Substitutions in a minibinder designed against a Bacteroidota N-acetyltransferase domain-containing protein

The target was an N-acetyltransferase domain-containing protein from Bacteroidota.

Target sequence: MKEEFLTIPLVKNETDHQYEITIDGSKAFITYRENPAMITLLHTEVEPALQGNGASTAVIEKTLDAIEQSGKKLNPLCPLVVAYIKRHPEWKRIVTEQSKSLD

Starting binder sequence: DNEAARRLAREAERLFRRFRRELARSDDRDAVVNRTHRRLTEIVRRFPDVPEAIQDGYYARLLRIIDQ

Modelled complex:
Amino acid sequence: MKEEFLTIPLVKNETDHQYEITIDGSKAFITYRENPAMITLLHTEVEPALQGNGASTAVIEKTLDAIEQSGKKLNPLCPLVVAYIKRHPEWKRIVTEQSKSLD
Amino acid sequence: DNEAARRLAREAERLFRRFRRELARSDDRDAVVNRTHRRLTEIVRRFPDVPEAIQDGYYARLLRIIDQ
């Protein structure tokens, strides 16, 4: 991700069920569902002010790191997350066995 | 219950038929994928009582269509 995004904190918003970053009042976020073993990523959204500056890549990378640190597995049901993992296949290490058949 | 699952199935099947047609004729595949994913999300949200495994199956099916 771009250097300017490295210091921006990822927030796990448990009220709205989304991982988000906020830059000057605008959000990029990924909605999720969670159980004790697994996090399912459903939808990625980037507000208009952040489009075209790499915010979707930043929120995806930060979210994958957070899921790995949590010890949970990933079920990627969002097309943008799936596309990112295809470009960075090392992330398949946290993907659930059921989701790996999507390749 | 079964009635909600049947209603979800009907809406999802209509969406996927539209999606396949739009993919076949669109110059902008990413726009079709993003729009269809948003529509699927909106549909699934209206059926919160359908089991999550069934809901997730429709998201997985969308991803499989993308790969065809």
């Amino acid at each position: 991700m771009k250097e300017e995004f490295l210091t921006i904190p990822l927030v796990k918003n448990e009220t709205d069920h989304q991982y988000e970053i906020t830059i000057d009042g605008s959000k990029a976020f990924i909605t999720y569902r969670e159980n004790p073993a697994m996090i399912t990523l459903l939808h990625t959204e980037v507000e208009p002010a952040l489009q075209g500056n790499g915010a979707s890549t930043a929120v995806i990378e930060k979210t994958l790191d957070a899921i790995e640190q949590s010890g949970k597995k990933l079920n990627p049901l969002c097309p943008l997350v799936v596309a990112y993992i295809k470009r960075h296949p090392e992330w398949k290490r946290i993907v659930t066995e059921q989701s790996k058949s999507l390749d | 219950d079964n009635e909600a699952a049947r209603r979800l199935a009907r809406e999802a099947e209509r969406l996927f038929r539209r999606f396949r047609r739009e993919l076949a004729r669109s110059d902008d595949r990413d726009a079709v994928v993003n729009r269809t994913h948003r529509r699927l999300t909106e549909i699934v949200r209206r059926f919160p009582d359908v089991p999550e495994a069934i809901q997730d199956g429709y998201y997985a099916r969308l991803l499989r269509i993308i790969d065809q």

Nothing was tested in the laboratory, and all structures and effects on binding were computational predictions.

Step 1 combined p.Arg38Glu in the binder's second helix with p.Glu52Gln in its third, and the pair was predicted to diminish binding. Arg38 had formed a salt bridge with target Glu45, whereas Glu38 only grazed target His43. Gln52 still lay against target Arg33 but lacked the charge for the salt bridge made by Glu52. Binder Ile66 also lost contact with target Pro79. The broken charge pairs were a likely cause, although their effects could not be separated. The starting sequence remained the working design.

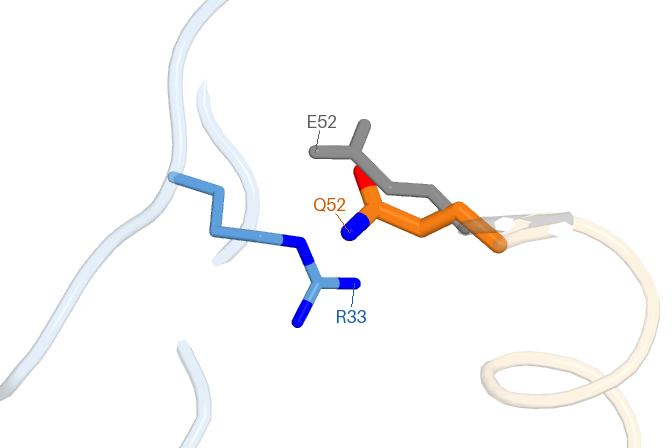
The p.Glu52Gln substitution beside target Arg33, with the old side chain in gray, the new one in orange and target residues in blue. Throughout, dashed lines are the polar contacts of just the one model drawn; the text follows the consensus of the predictions, so the two can differ.

In step 2, p.Gln55Asn, in the third helix, underperformed in silico and was dropped. Gln55 had only brushed target Arg33, and the shorter asparagine made no consistent contact with the target. So small a change at the interface did not readily explain the result.

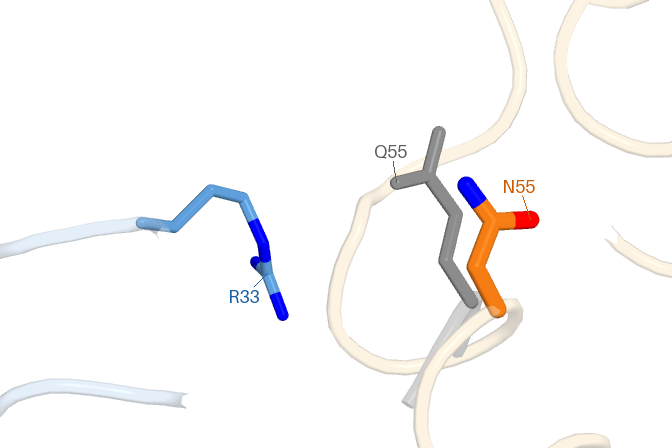
The p.Gln55Asn substitution and target Arg33.

Step 3 paired p.Glu52Asp with p.Tyr59Asn, both in the third helix, which together were predicted to be harmless but no advance. Asp52 preserved the salt bridge to target Arg33. Tyr59 had rested on target Leu42 and Leu77, while the smaller Asn59 reached only Leu77. Elsewhere, binder His37 met target Cys78, and binder Thr41 packed against and hydrogen-bonded to target His43, which may have offset that loss. Neither substitution was kept.

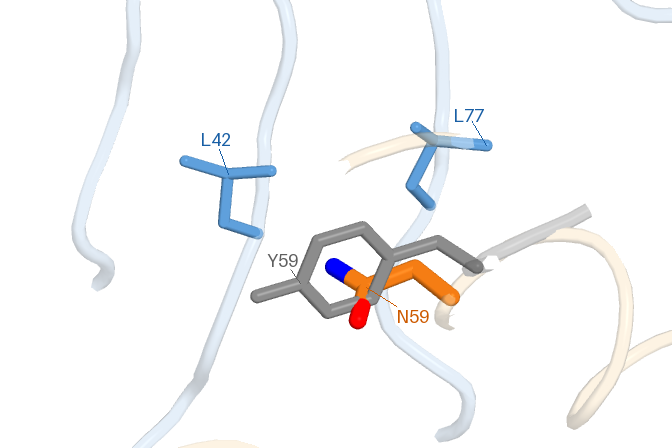
The p.Tyr59Asn substitution with target Leu42 and Leu77.

Step 4 introduced p.Glu52Arg, which was computed to be unfavorable and was discarded. The new arginine still touched target Arg33, but two positive charges now sat where a salt bridge had been. Taken with the earlier glutamine and aspartate designs, this suggested that an acidic side chain suited position 52.

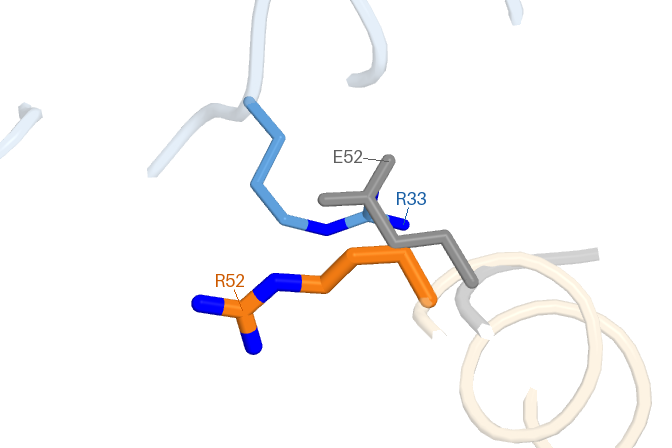
The p.Glu52Arg substitution and target Arg33.

At step 5, p.Thr41Leu, in the second helix, was predicted to boost binding greatly. Thr41 had made only glancing contact with His43, on a target strand, whereas leucine packed against it. The longer, nonpolar side chain probably filled space beside the histidine ring, and leucine is also generally better suited to a helix than threonine. Leu41 entered the working design.

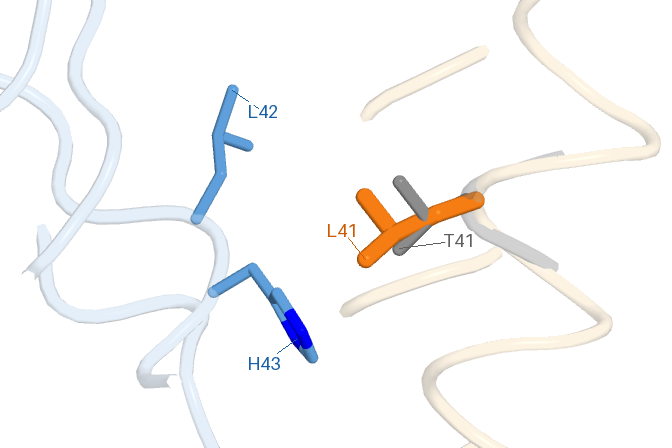
The p.Thr41Leu substitution with target Leu42 and His43.

Step 6 made p.Asp56Glu and p.Ala60Leu in the third helix, a combination that underperformed in silico. Like Asp56, Glu56 formed a salt bridge with target Arg33 and lay against Leu77, in a target loop. Leu60 packed on Leu77, which alanine had scarcely reached, and binder Gln55 gained a hydrogen bond to target Arg33. These apparent gains left the outcome unexplained, and both substitutions were set aside.

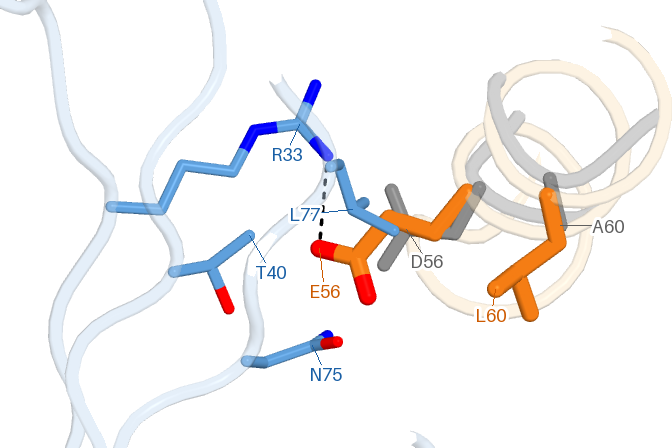
The p.Asp56Glu and p.Ala60Leu substitutions with target Arg33, Thr40, Asn75 and Leu77.

In step 7, p.Val33Leu in the second helix and p.Ala60Arg in the third were jointly predicted to be helpful. Binder Leu33 sat on Pro79, in a target helix, as valine had. Arg60 reached much farther than alanine, hydrogen-bonding to target Asn75 and lying against target Leu102. Binder Asp56 also gained a hydrogen bond to Asn75, while binder His37 and Ile66 lost contact with target His43 and Pro79, respectively. The new bonds may have contributed, but neither substitution could be credited alone. Both were carried forward.

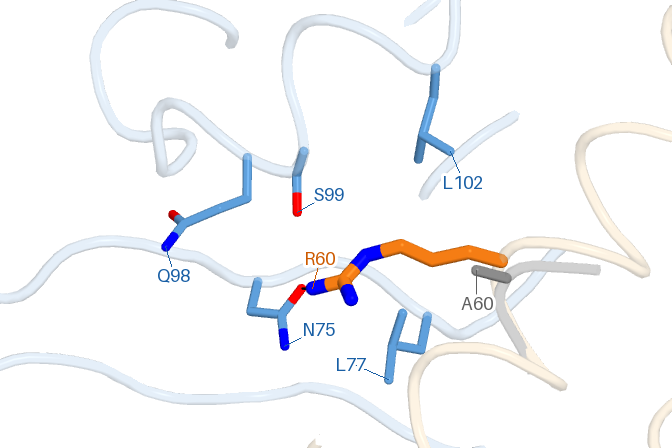
The p.Ala60Arg substitution with target Asn75, Leu77, Gln98, Ser99 and Leu102.

Step 8 combined p.Leu41Gly with p.Leu63Ile, and the result was computed to be unfavorable. Glycine, lacking a side chain, gave up the packing on target His43. In the third helix, Leu63 had touched target Leu77, Pro79, Val82 and Leu102, of which isoleucine retained only Leu77 and Val82. Either loss could have mattered, and the working design kept both leucines.

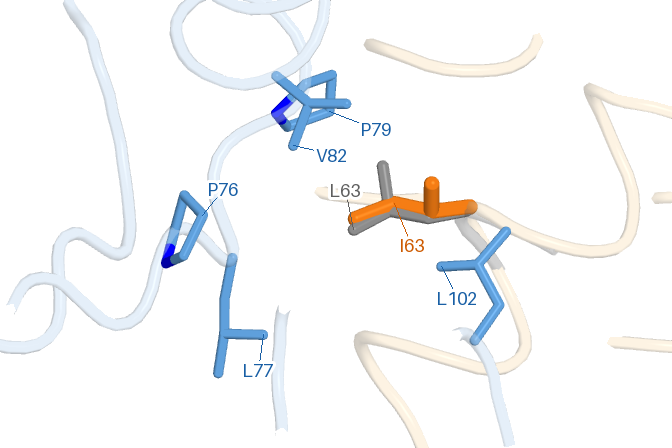
The p.Leu63Ile substitution with target Pro76, Leu77, Pro79, Val82 and Leu102.

Step 9 applied p.Asp56Leu and p.Asp67Tyr to the third helix and left predicted binding about the same. Leu56 lost the salt bridge to target Arg33 and the hydrogen bond to Asn75, packing instead on target Thr40 and Leu77. Tyr67 exchanged a salt bridge with target Lys86 for packing on Val82 and Lys86. Binder Leu41 gained target Leu42, while binder Arg60 and Leu63 lost target Leu102 and Pro79, respectively. Nonpolar contact appeared to compensate for the lost charge pairs, but the aspartates were retained.

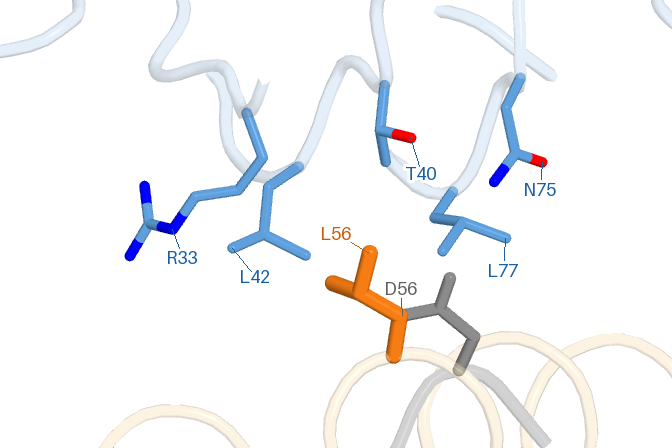
The p.Asp56Leu substitution with target Arg33, Thr40, Leu42, Asn75 and Leu77.

In step 10, p.Tyr59Ile was computed to be neutral and was not adopted. Isoleucine kept contact with target Leu77 but not Leu42, which binder Leu41 now touched. Binder His37 gained a hydrogen bond to the target Leu77 backbone, binder Arg64 reached target Leu102, and binder Leu63 lost target Val82. As in step 3, the aromatic ring seemed dispensable.

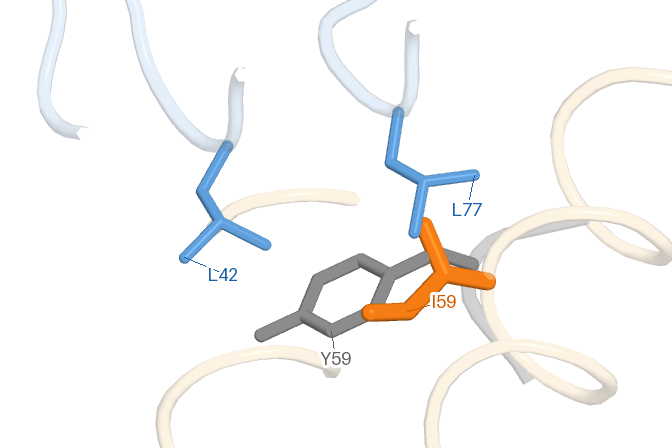
The p.Tyr59Ile substitution with target Leu42 and Leu77.

Step 11 introduced p.Leu33Tyr, which was predicted to diminish binding sharply. Tyrosine still lay on target Pro79, but binder Leu63 lost its hold on both Leu77 and Pro79. The bulky ring may have crowded the site and kept the third helix from seating on this nonpolar patch. The substitution was rejected.

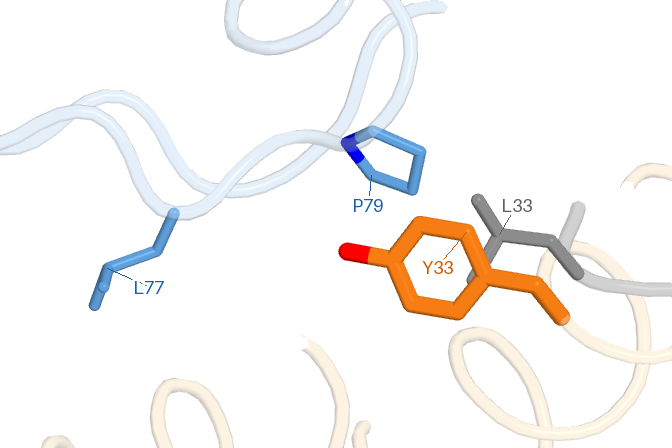
The p.Leu33Tyr substitution with target Leu77 and Pro79.

At step 12, p.Leu33Asn was predicted to be harmful. Unlike leucine, the polar asparagine made no lasting contact with target Pro79. Binder His37, Arg60 and Ile66 picked up target His43, Leu77 and Pro79, respectively, but these gains evidently did not compensate. The position appeared to favor a nonpolar side chain of moderate size, and Leu33 stayed.

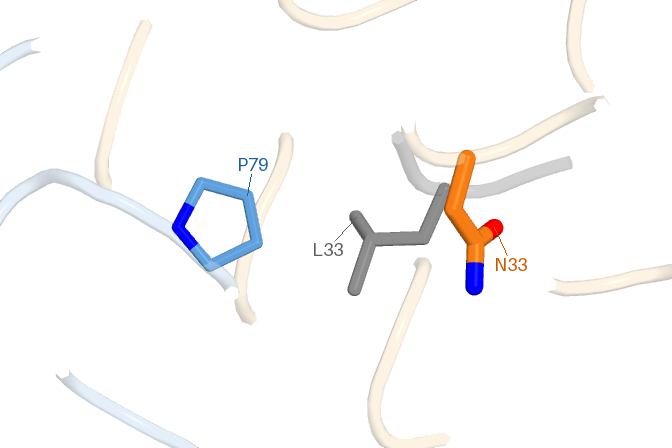
The p.Leu33Asn substitution and target Pro79.

Step 13 paired p.His37Gly, in the second helix, with p.Tyr59Thr, and the design underperformed in silico. His37 had hydrogen-bonded to the target Leu42 backbone and packed on Pro79; glycine lost the bond and hardly reached the proline. Thr59 kept only target Leu77. Binder Leu33 lost target Pro79, and binder Asp56 lost its bond to target Asn75. In exchange, binder Asp30 met target Leu80 and formed a salt bridge with Arg87, and binder Asn34 bonded to the target Thr44 backbone. Because other replacements of Tyr59 had been tolerated, the glycine was the likelier cause, although it was not tested alone. Neither substitution was kept.

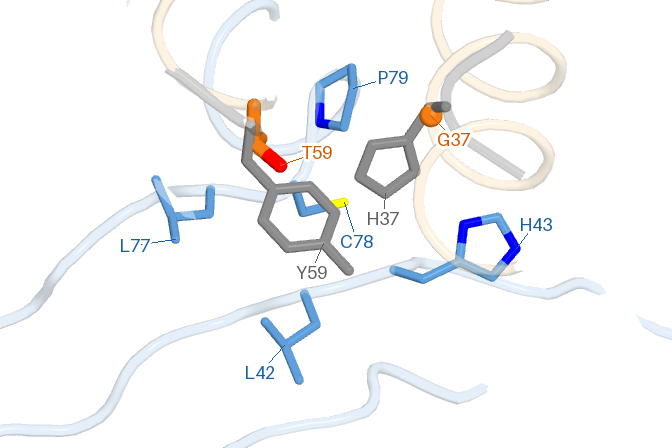
The p.His37Gly and p.Tyr59Thr substitutions with target Leu42, His43, Leu77, Cys78 and Pro79.

In step 14, p.Leu63Phe was predicted to be harmless, without a clear benefit. Phenylalanine preserved leucine's contacts with target Leu77, Pro79, Val82 and Leu102 and added Cys78. Binder His37 also gained packing on target His43 and a hydrogen bond to the Leu77 backbone. The patch apparently had room for a ring, but the working design was unchanged.

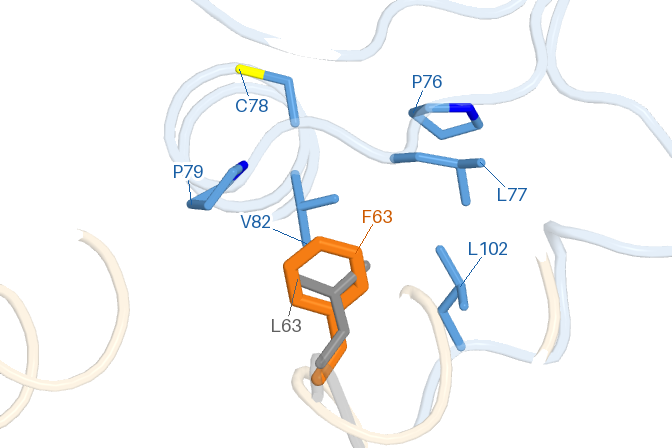
The p.Leu63Phe substitution with target Pro76, Leu77, Cys78, Pro79, Val82 and Leu102.

Step 15 made p.Leu63Ile on its own, and it was computed to be unfavorable. Isoleucine again lost target Pro79 and Leu102, while binder His37 and Arg60 gained target His43 and Leu77, respectively. Since leucine and phenylalanine both spanned the patch, shape seemed to matter as well as hydrophobicity: isoleucine branches close to the backbone and presumably could not spread as far. Leu63 was retained.

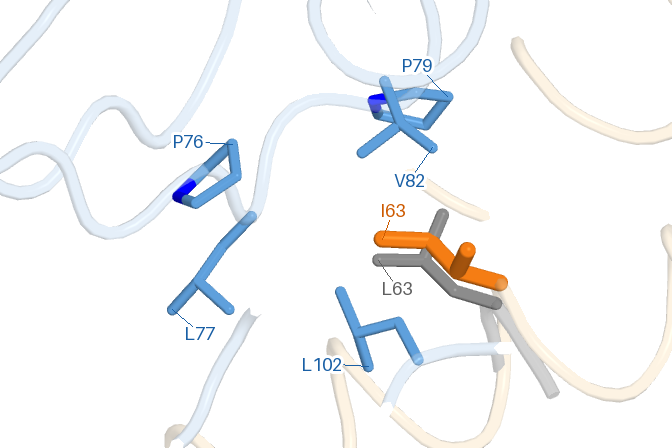
The p.Leu63Ile substitution with target Pro76, Leu77, Pro79, Val82 and Leu102.

At step 16, p.His37Asn outperformed the working design in silico and was incorporated. Asparagine preserved the hydrogen bond to the target Leu42 backbone and the packing on Pro79, and it also lay against and hydrogen-bonded to target His43. Binder Asn34 now touched target Leu80, and binder Leu41 extended to target Thr31 and Leu42. The compact amide, able to both donate and accept hydrogen bonds, may have let the second helix settle more closely on the target strand.

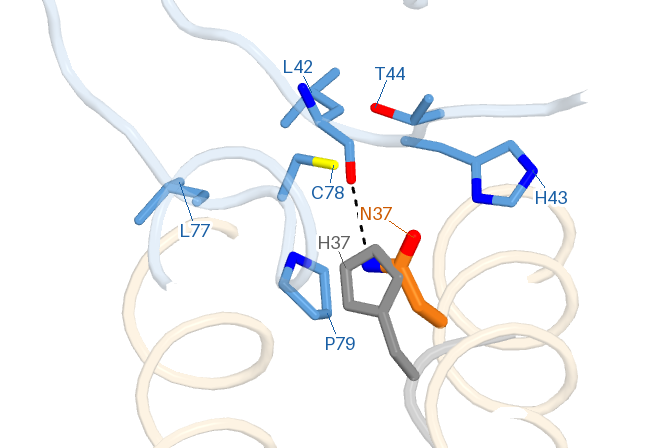
The p.His37Asn substitution with target Leu42, His43, Thr44, Leu77, Cys78 and Pro79.

Step 17 introduced p.Leu62Met in the third helix, with little change in predicted binding. Leu62 had made no persistent target contact, whereas the longer, flexible methionine reached target Pro79. That contact may have added little because binder Leu33 and Asn37 already covered the proline. The substitution was not kept.

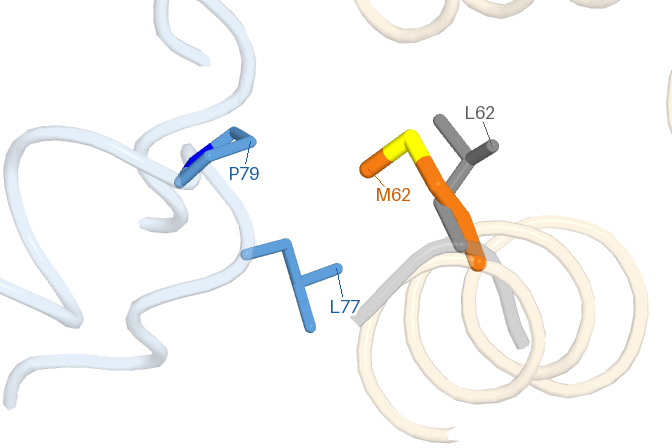
The p.Leu62Met substitution with target Leu77 and Pro79.

The best design overall came from step 16 and carried p.Val33Leu, p.His37Asn, p.Thr41Leu and p.Ala60Arg. It far outperformed the starting binder in silico, and its interface was predicted with confidence.

Final binder sequence: DNEAARRLAREAERLFRRFRRELARSDDRDAVLNRTNRRLLEIVRRFPDVPEAIQDGYYRRLLRIIDQ

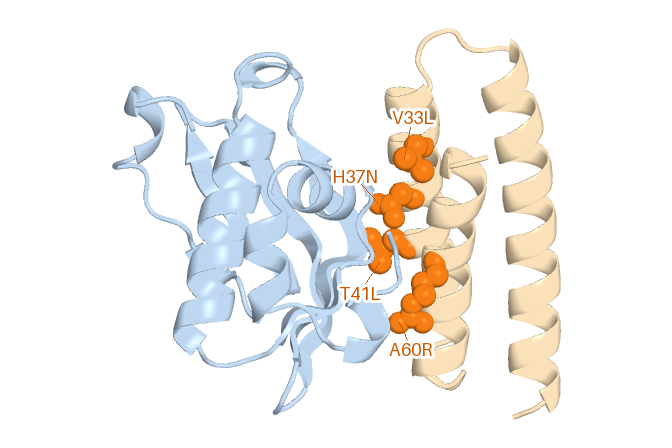
The final complex, with the target in pale blue, the binder in pale orange and side chains that differ from the start as orange spheres.

The predictions favored a binder whose second and third helices covered the target surface from Leu42 and His43 to Leu77, Pro79 and Val82. On the second helix, they favored leucine at position 41 against target Thr31, Leu42 and His43, asparagine at 37 bonding to His43 and the Leu42 backbone, and a moderate aliphatic side chain at 33 over Pro79. On the third, they favored leucine or phenylalanine at 63 across the nonpolar patch and an acidic residue at 52 facing target Arg33. Arg60, which lay on target Leu77 in the final model, was supported only together with Leu33. Binder position 59 was permissive, and the salt bridges at 56 and 67 could be jointly exchanged for packing. The predictions argued against tyrosine or asparagine at binder position 33, arginine at 52, asparagine at 55 and isoleucine at 63. Less certainly, because these came with other substitutions, they disfavored glycine at 37 or 41, glutamate at 38 with glutamine at 52, and glutamate at 56 with leucine at 60.